The target is UDP-4-amino-4,6-dideoxy-N-acetyl-beta-L-altrosamine N-acetyltransferase from Sphingomonas.

Target sequence: MREEDRARVLLWRNAPEVRRYMYDQDEIGLDQHRRWFAAVEADAKRHALIAETLAGPIGFVNIAELHPGVASWGFYVVPGSPQGTGALLGDAALRHAFDVLRLHKLCGEALACNERSVRFHARLGFRDEGTLRAHRLVDGVYRDVRCFGLLAEEWRARQ

Starting minibinder: MIRLRQKVKIKGRTFYIYVYSSPEEKNKNGKALIYVISENEVIYFSPNSSLKEILEFLRKKVSQ

Computed backbone of the complex, before any changes:
């Protein structure tokens, strides 16, 4: 990841509308951010991707292998992006996961209170795989986490 | 059209891998969906290429 990309992703990560649904809602400092990306770039099982159009960057995608052929995902859209940008980013990330990374399964999770993310996963074809009760400490409260999975065969059947 | 960009390092050399989100999308060459940029070179890959295949090619290239 280029230095200018790191600065952009840090700005996106620290925007209030992105932070409110992150497990760690505090602002992330520059040194912490640099260390995180250095670790990702050194790890063959982790993929940090910038999503771009002709007009410029539109978001960031992280795909991290949990087990052989099974990965978790997450992404941020550039704050203030047009409606529908998340769907475009999500579609691109799924294609990358299944066609380029050749994954068997992609896993997602969201705070249960993040209704937008829960509905977004459903729209992309993820199946509900349960709830982790009081799983994450967020803003002083232990919150439920909804879990989702999408198999490569399920994604391909929808194409 | 959306393109995803990933940085990889192979034996100390930096490569940028670009993948367009749809096989129907066409870019500079009208047919290239996956390409790799290094310091002074552009390498095009089949749209059916996996990351593993791309990395294997790049590893061999660096060893020459």
């Amino acid at each position: 990841m280029r230095e200018e990309d790191r600065a952009r992703v840090l700005l996106w990560r620290n925007a209030p509308e992105v932070r409110r649904y992150m497990y760690d809602q505090d602002e992330i400092g520059l040194d912490q951010h640099r260390r995180w990306f250095a670790a990702v770039e050194a790890d063959a099982k982790r993929h940090a991707l910038i999503a771009e159009t002709l007009a410029g960057p539109i978001g960031f995608v992280n795909i991290a292998e949990l087990h052989p052929g099974v990965a978790s995902w997450g992404f941020y859209v550039v704050p203030g992006s047009p409606q529908g940008t998340g769907a475009l980013l999500g579609d691109a990330a799924l294609r990358h996961a299944f066609d380029v990374l050749r994954l068997h399964k992609l896993c997602g999770e969201a705070l249960a209170c993040n209704e937008r993310s829960v509905r977004f996963h459903a729209r992309l074809g993820f199946r509900d795989e349960g709830t982790l009760r009081a799983h994450r400490l967020v803003d002083g409260v232990y919150r439920d986490v909804r879990c989702f999975g999408l198999l490569a065969e399920e994604w391909r059947a929808r194409q | 059209m959306i393109r995803l960009r990933q940085k990889v390092k192979i034996k100390g050399r930096t490569f940028y891998i670009y993948v367009y989100s749809s096989p129907e999308e066409k870019n500079k060459n009208g047919k290239a969906l996956i390409y790799v940029i290094s310091e002074n070179e552009v390498i095009y890959f089949s749209p059916n290429s996996s990351l593993k295949e791309i990395l294997e090619f790049l590893r061999k290239k660096v060893s020459q």

All structures and binding effects here are computed, not measured, and may be mistaken.

The first design makes the binder substitutions Arg5→Ser and Gln6→Glu. Arg5 forms salt bridges with target Asp5 and Glu52 and pairs backbones with Ile50, while Gln6 touches target His47 and Leu49. The design ranks far worse, so the start remains the reference. No reliable binding pose emerges. Losing the salt bridges is a plausible cause, though either substitution could be responsible.

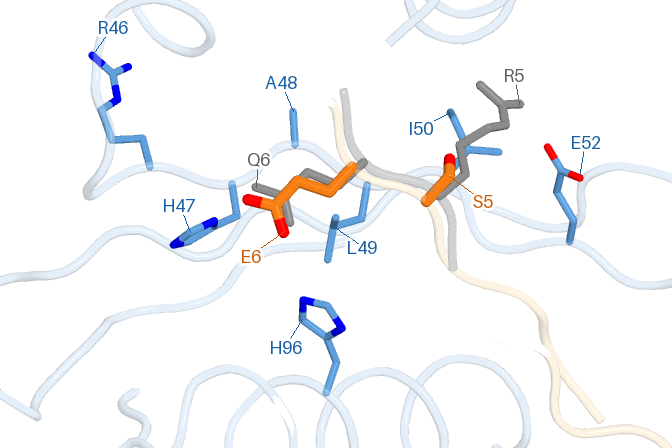
Arg5→Ser and Gln6→Glu appear near target His47, Ile50 and Glu52, with old side chains gray, new ones orange and target residues blue. In every panel, a dashed line is a polar contact in that particular model; a bond that most other predictions lack is treated as absent in the text.

Next come Ser21→Tyr and Lys31→Arg. Binder Ser21 touches target Ala92 and Arg95, and Lys31 has no lasting contact. The predicted effect is positive, and this becomes the reference. Tyr21 lies against target Ala92, Arg95 and His96, hydrogen bonding to the histidine's side chain and backbone. Arg31 finds no partner, so the gain probably comes from a ring that covers the helix and carries a hydroxyl.

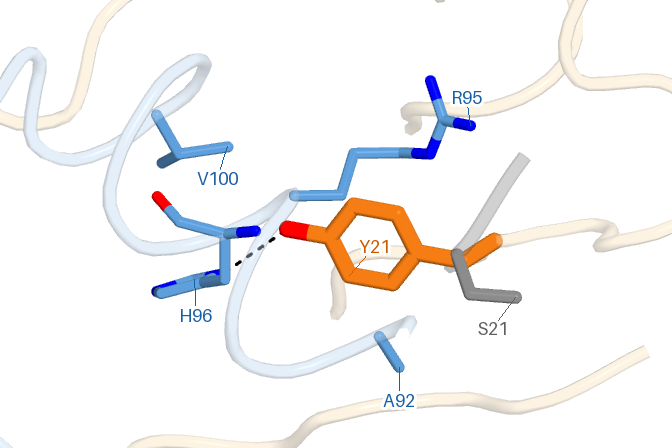
Ser21→Tyr is shown beside target Ala92, Arg95 and His96.

Lys28→Arg, Ala32→Gln and Ile37→Glu replace three binder residues with no stable target contact. The design comes out ahead in the prediction, and all three are kept. Arg28 rests on target Asp99 and Trp155, despite the nearby positive Arg156. Gln32 grazes target Asp99 and Val100, and Glu37 forms a salt bridge with target Arg2. Any of these could contribute.

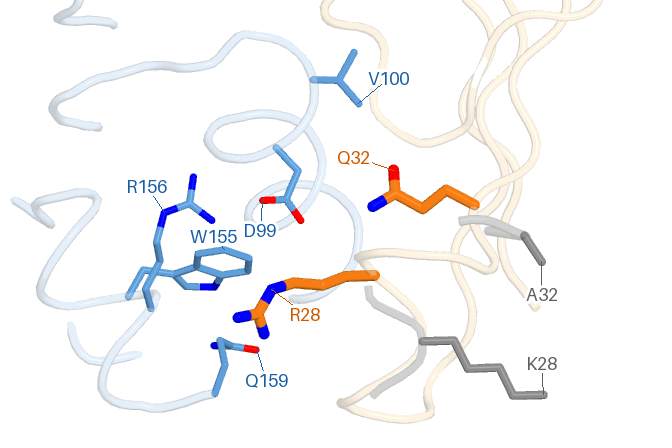
Lys28→Arg and Ala32→Gln are shown near target Asp99 and Trp155, with the old binder overlaid on the new pose.

In a binder loop, Ser22→Asn and Glu25→Lys both sit by target Arg95, where Ser22 makes a backbone hydrogen bond and Glu25 only brushes. The result is superior by the score and becomes the reference. Both new residues make backbone hydrogen bonds with that arginine. Binder Asn27 also reaches target Gln159, while Tyr21 leaves target Ala92. The loop may simply settle better.

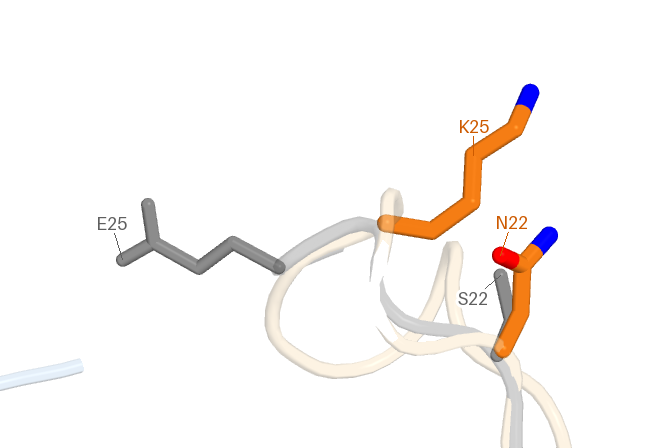
Ser22→Asn and Glu25→Lys are shown with the old binder overlaid on the new pose.

Tyr20→Glu and Asn29→Glu alter binder residues that have no regular target partner. The ranking is essentially unchanged, and neither is kept. The glutamates make no lasting contact either, which likely explains the tolerance.

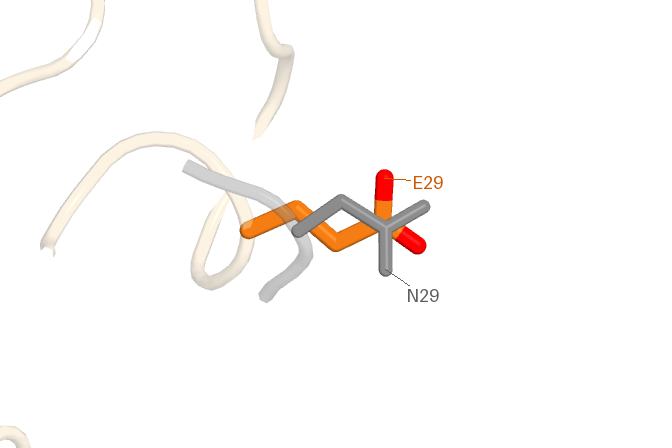
Asn29→Glu is shown with no target residue nearby.

Gln6→Met and Lys7→Leu make the binder's first strand more hydrophobic. Gln6 hydrogen bonds to target His47, and Lys7 forms a salt bridge with target Glu41. This is a poorer predicted binder and is dropped. The new side chains keep the same packing partners but lose both polar interactions, suggesting that packing alone is not enough along this stretch.

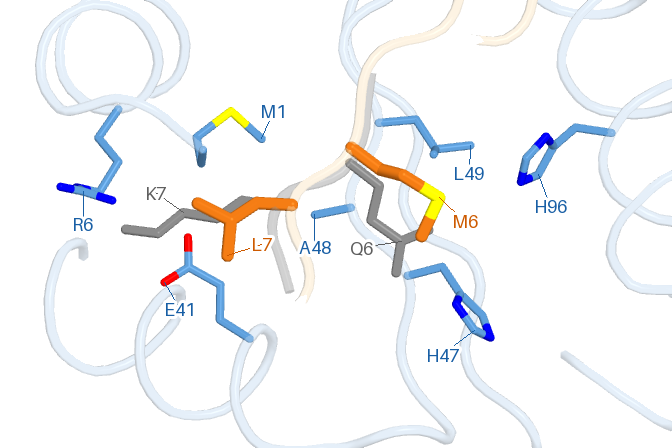
Gln6→Met and Lys7→Leu appear with target Glu41, His47 and Leu49.

Another design combines Tyr21→Gln, at the ring bonded to target His96, with Ser50→Asp, which sits against target Arg102. It ranks worse, and the reference stands. Asp50 keeps its contact, but Gln21 bonds to the backbone of target Ala92 and misses His96. Binder Asn22 and Lys25 also lose their bonds to target Arg95, so a looser hold on the helix is the likely cost.

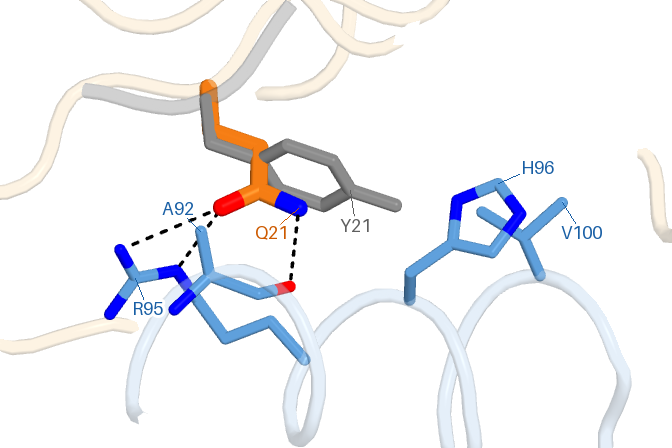
Tyr21→Gln is drawn with target Ala92, Arg95 and His96.

Tyr21→Leu replaces the same ring, alongside Asn48→Gln at a backbone hydrogen bond to target Arg102. The design comes out far behind in the prediction. Gln48 preserves that bond, whereas Leu21 touches target Ala92 and Arg95 but not His96. Binder Arg5 also loses its salt bridge to target Glu52. Hydrophobic bulk apparently cannot replace tyrosine's reach and hydroxyl.

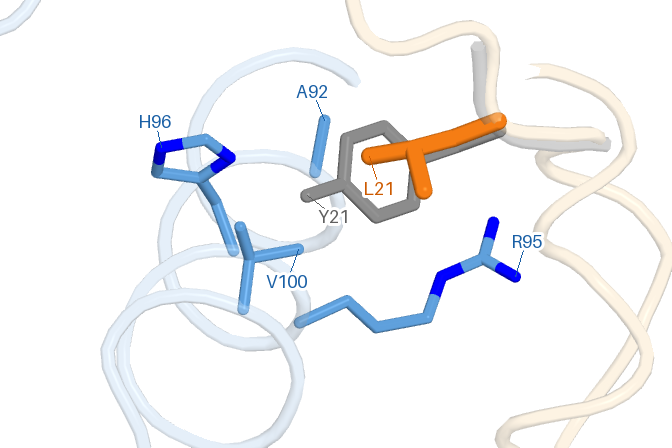
Tyr21→Leu is shown by target Ala92, Arg95 and His96.

Tyr21→Ser comes with Gln32→Pro and Glu37→Lys. In the reference, Tyr21 holds target His96, Gln32 has no lasting contact, and Glu37 now only grazes target Arg2. The predicted effect is strongly negative. Ser21 hardly reaches the helix, and the other two lack partners. The missing ring is the likeliest cause, though proline could also strain the loop.

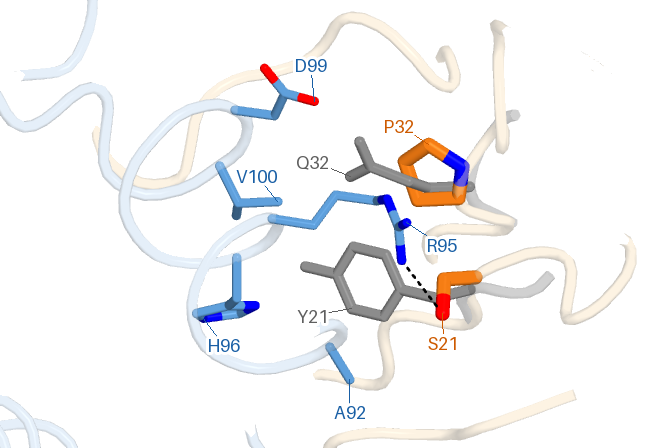
Tyr21→Ser and Gln32→Pro appear near target Arg95, His96 and Asp99.

Met1→Leu changes a binder residue that skims target Glu52, Thr53 and Leu54, and Gln6→Glu revisits the contact with target His47 and Leu49. The design ranks level with the reference, which stays. Both new residues keep those contacts, including the hydrogen bond from position 6. Since glutamate is tolerated here, Arg5→Ser probably drove the first design's large drop.

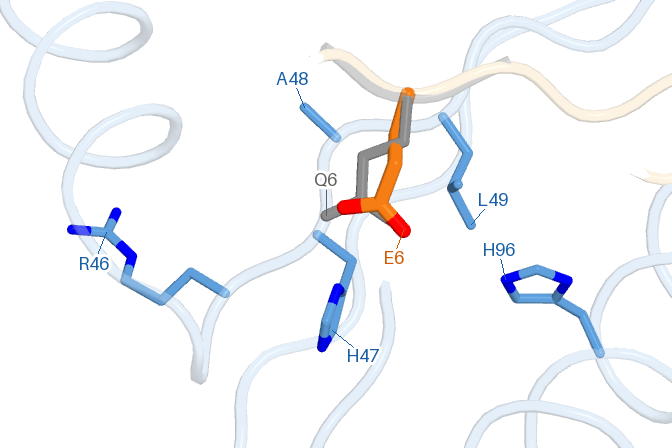
Gln6→Glu is drawn beside target His47 and Leu49.

Arg3→Trp, Val8→Leu and Ser49→Ala follow. Binder Arg3 pairs backbones and forms a salt bridge with target Glu52, while the other two make only glancing contact. The design is inferior by the score. Trp3 keeps the pairing, hydrogen bonds to target Glu52 and spreads over Thr53 and Leu54, and binder Leu8 loses touch. The extra packing may not repay the lost charge pair, though that effect is not isolated.

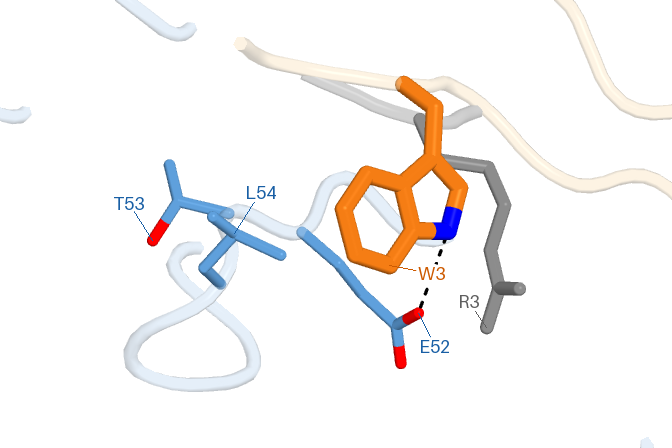
Arg3→Trp is shown with target Glu52, Thr53 and Leu54.

Lys9→Gln alters a binder residue whose backbone bonds to that of target Glu41, and Glu37→Arg reverses a charge at the fringe of target Arg2. The predicted effect is neutral, so neither is adopted. Gln9 keeps the bond, which needs no particular side chain. Arg37 has no partner and binder Tyr18 loses its hydrogen bond to target Arg2, suggesting that this patch matters little.

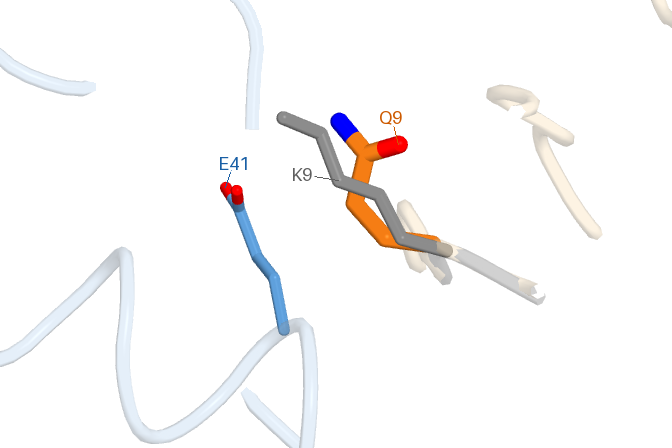
Lys9→Gln appears next to target Glu41.

With Tyr16→Val and Gln32→Asn, the binder changes a ring resting on target Arg2 and a loop residue without a steady partner. It ranks about the same, and the reference holds. Val16 no longer reaches the target, binder Tyr18 again loses its bond, and Asn32 brushes target Val100. The contacts with target Arg2 again look dispensable.

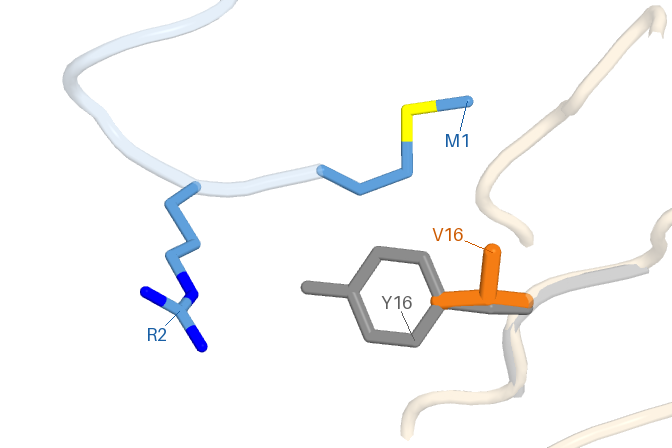
Tyr16→Val is drawn near target Met1 and Arg2.

Tyr21→Ser and Arg31→Lys restore two starting residues, joined by Tyr44→Phe. Of the three, only Tyr21 engages the target, at Arg95 and His96. This is a much poorer predicted binder. Ser21 just grazes target Arg95, and binder Asn22 loses its bond there. Lys31 and Phe44 stay out of contact, which points again to position 21.

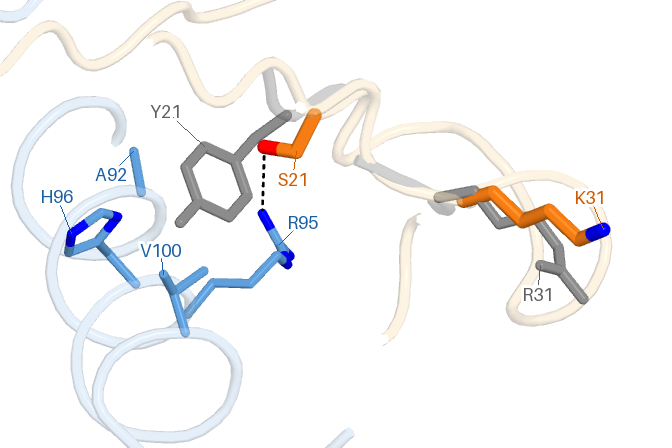
Tyr21→Ser and Arg31→Lys are shown with target Arg95 and His96.

Tyr21→Ala, Lys25→Tyr and Asn29→Asp change that ring, a binder residue with a backbone bond to target Arg95, and one with no partner. The predicted effect is negative. Ala21 touches target Ala92 and makes a backbone bond to Arg95, but misses His96. Tyr25 and Asp29 make no lasting contact. Losses at both the ring and the loop may contribute.

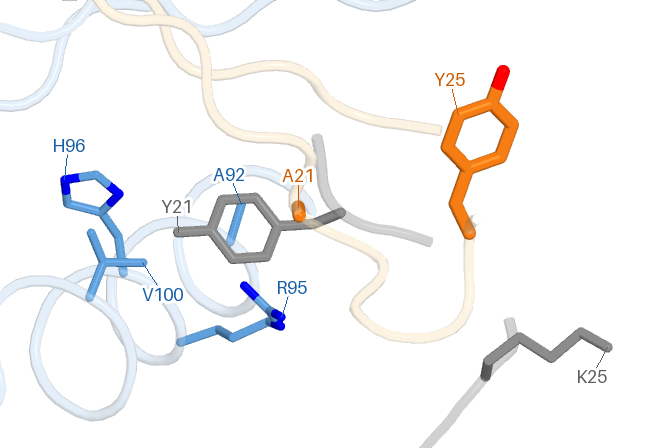
Tyr21→Ala and Lys25→Tyr appear by target Ala92, Arg95 and His96.

Ile2→Thr, Leu4→Val and Pro23→Asn change three nonpolar binder residues. Ile2 contacts target Leu88 and Ala92, Leu4 target Ala51 and His96, and Pro23 target Leu88. The design is far inferior by the score. Thr2 loses target Leu88, Asn23 barely reaches it, and Val4 trades target Ala51 for Leu49. Smaller or more polar side chains probably cover this hydrophobic patch poorly.

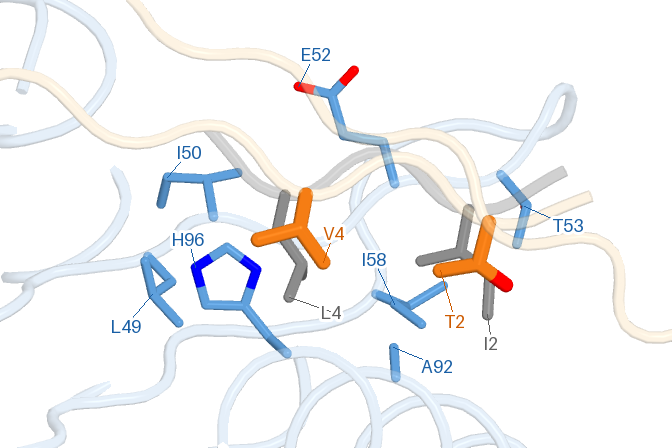
Ile2→Thr and Leu4→Val are drawn with target Leu49, Ala92 and His96.

Glu37→Phe, at the edge of target Arg2, accompanies Leu51→Met. Binder Leu51 bonds backbone to backbone with target Val100 and nestles against Val100 and Leu101. The prediction shows no real change, and the reference stays. Met51 reproduces those contacts, as a similarly sized hydrophobic residue plausibly would, and Phe37 finds no partner.

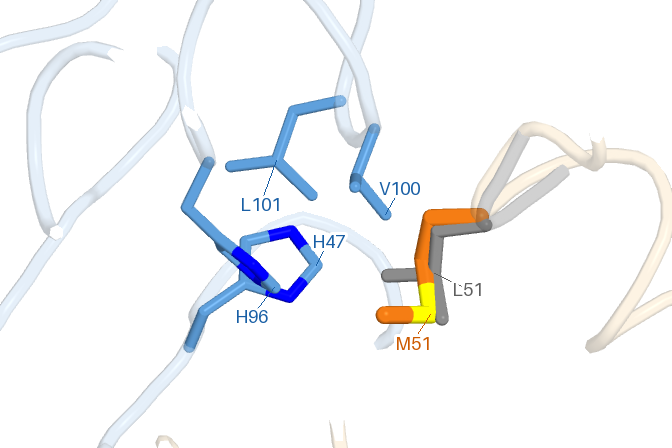
Leu51→Met is shown beside target Val100 and Leu101.

The best design is therefore the fourth, which ranks far better than the start. It carries Ser21→Tyr, Ser22→Asn, Glu25→Lys, Lys28→Arg, Lys31→Arg, Ala32→Gln and Ile37→Glu.

Final sequence: MIRLRQKVKIKGRTFYIYVYYNPEKKNRNGRQLIYVESENEVIYFSPNSSLKEILEFLRKKVSQ

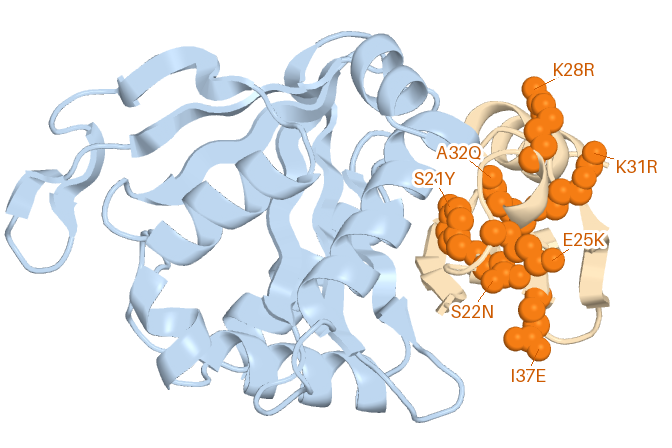
The final complex has the target in pale blue and the binder in pale orange, with substituted side chains as orange spheres.

Against this target, the predictions favor a binder strand that pairs with target Ile50 and Glu52 and has two distinct faces. One face carries sizable hydrophobic residues, Ile2 and Leu4, for target Leu88, Ala92 and Ala51. The other carries Arg3, Arg5 and Lys7 for the acidic target residues Glu52, Asp5 and Glu41. At binder position 6, either glutamine or glutamate can hydrogen bond to target His47.

Along the target helix, the predictions most consistently favor binder Tyr21 against target His96, supported by loop backbone bonds to Arg95. Leucine or methionine serves at binder position 51, while positions 16 and 37 appear permissive. They disfavor replacing Tyr21, removing the strand's salt bridges, or trimming its hydrophobic face. Because every design changes several residues, these preferences for single positions remain inferences.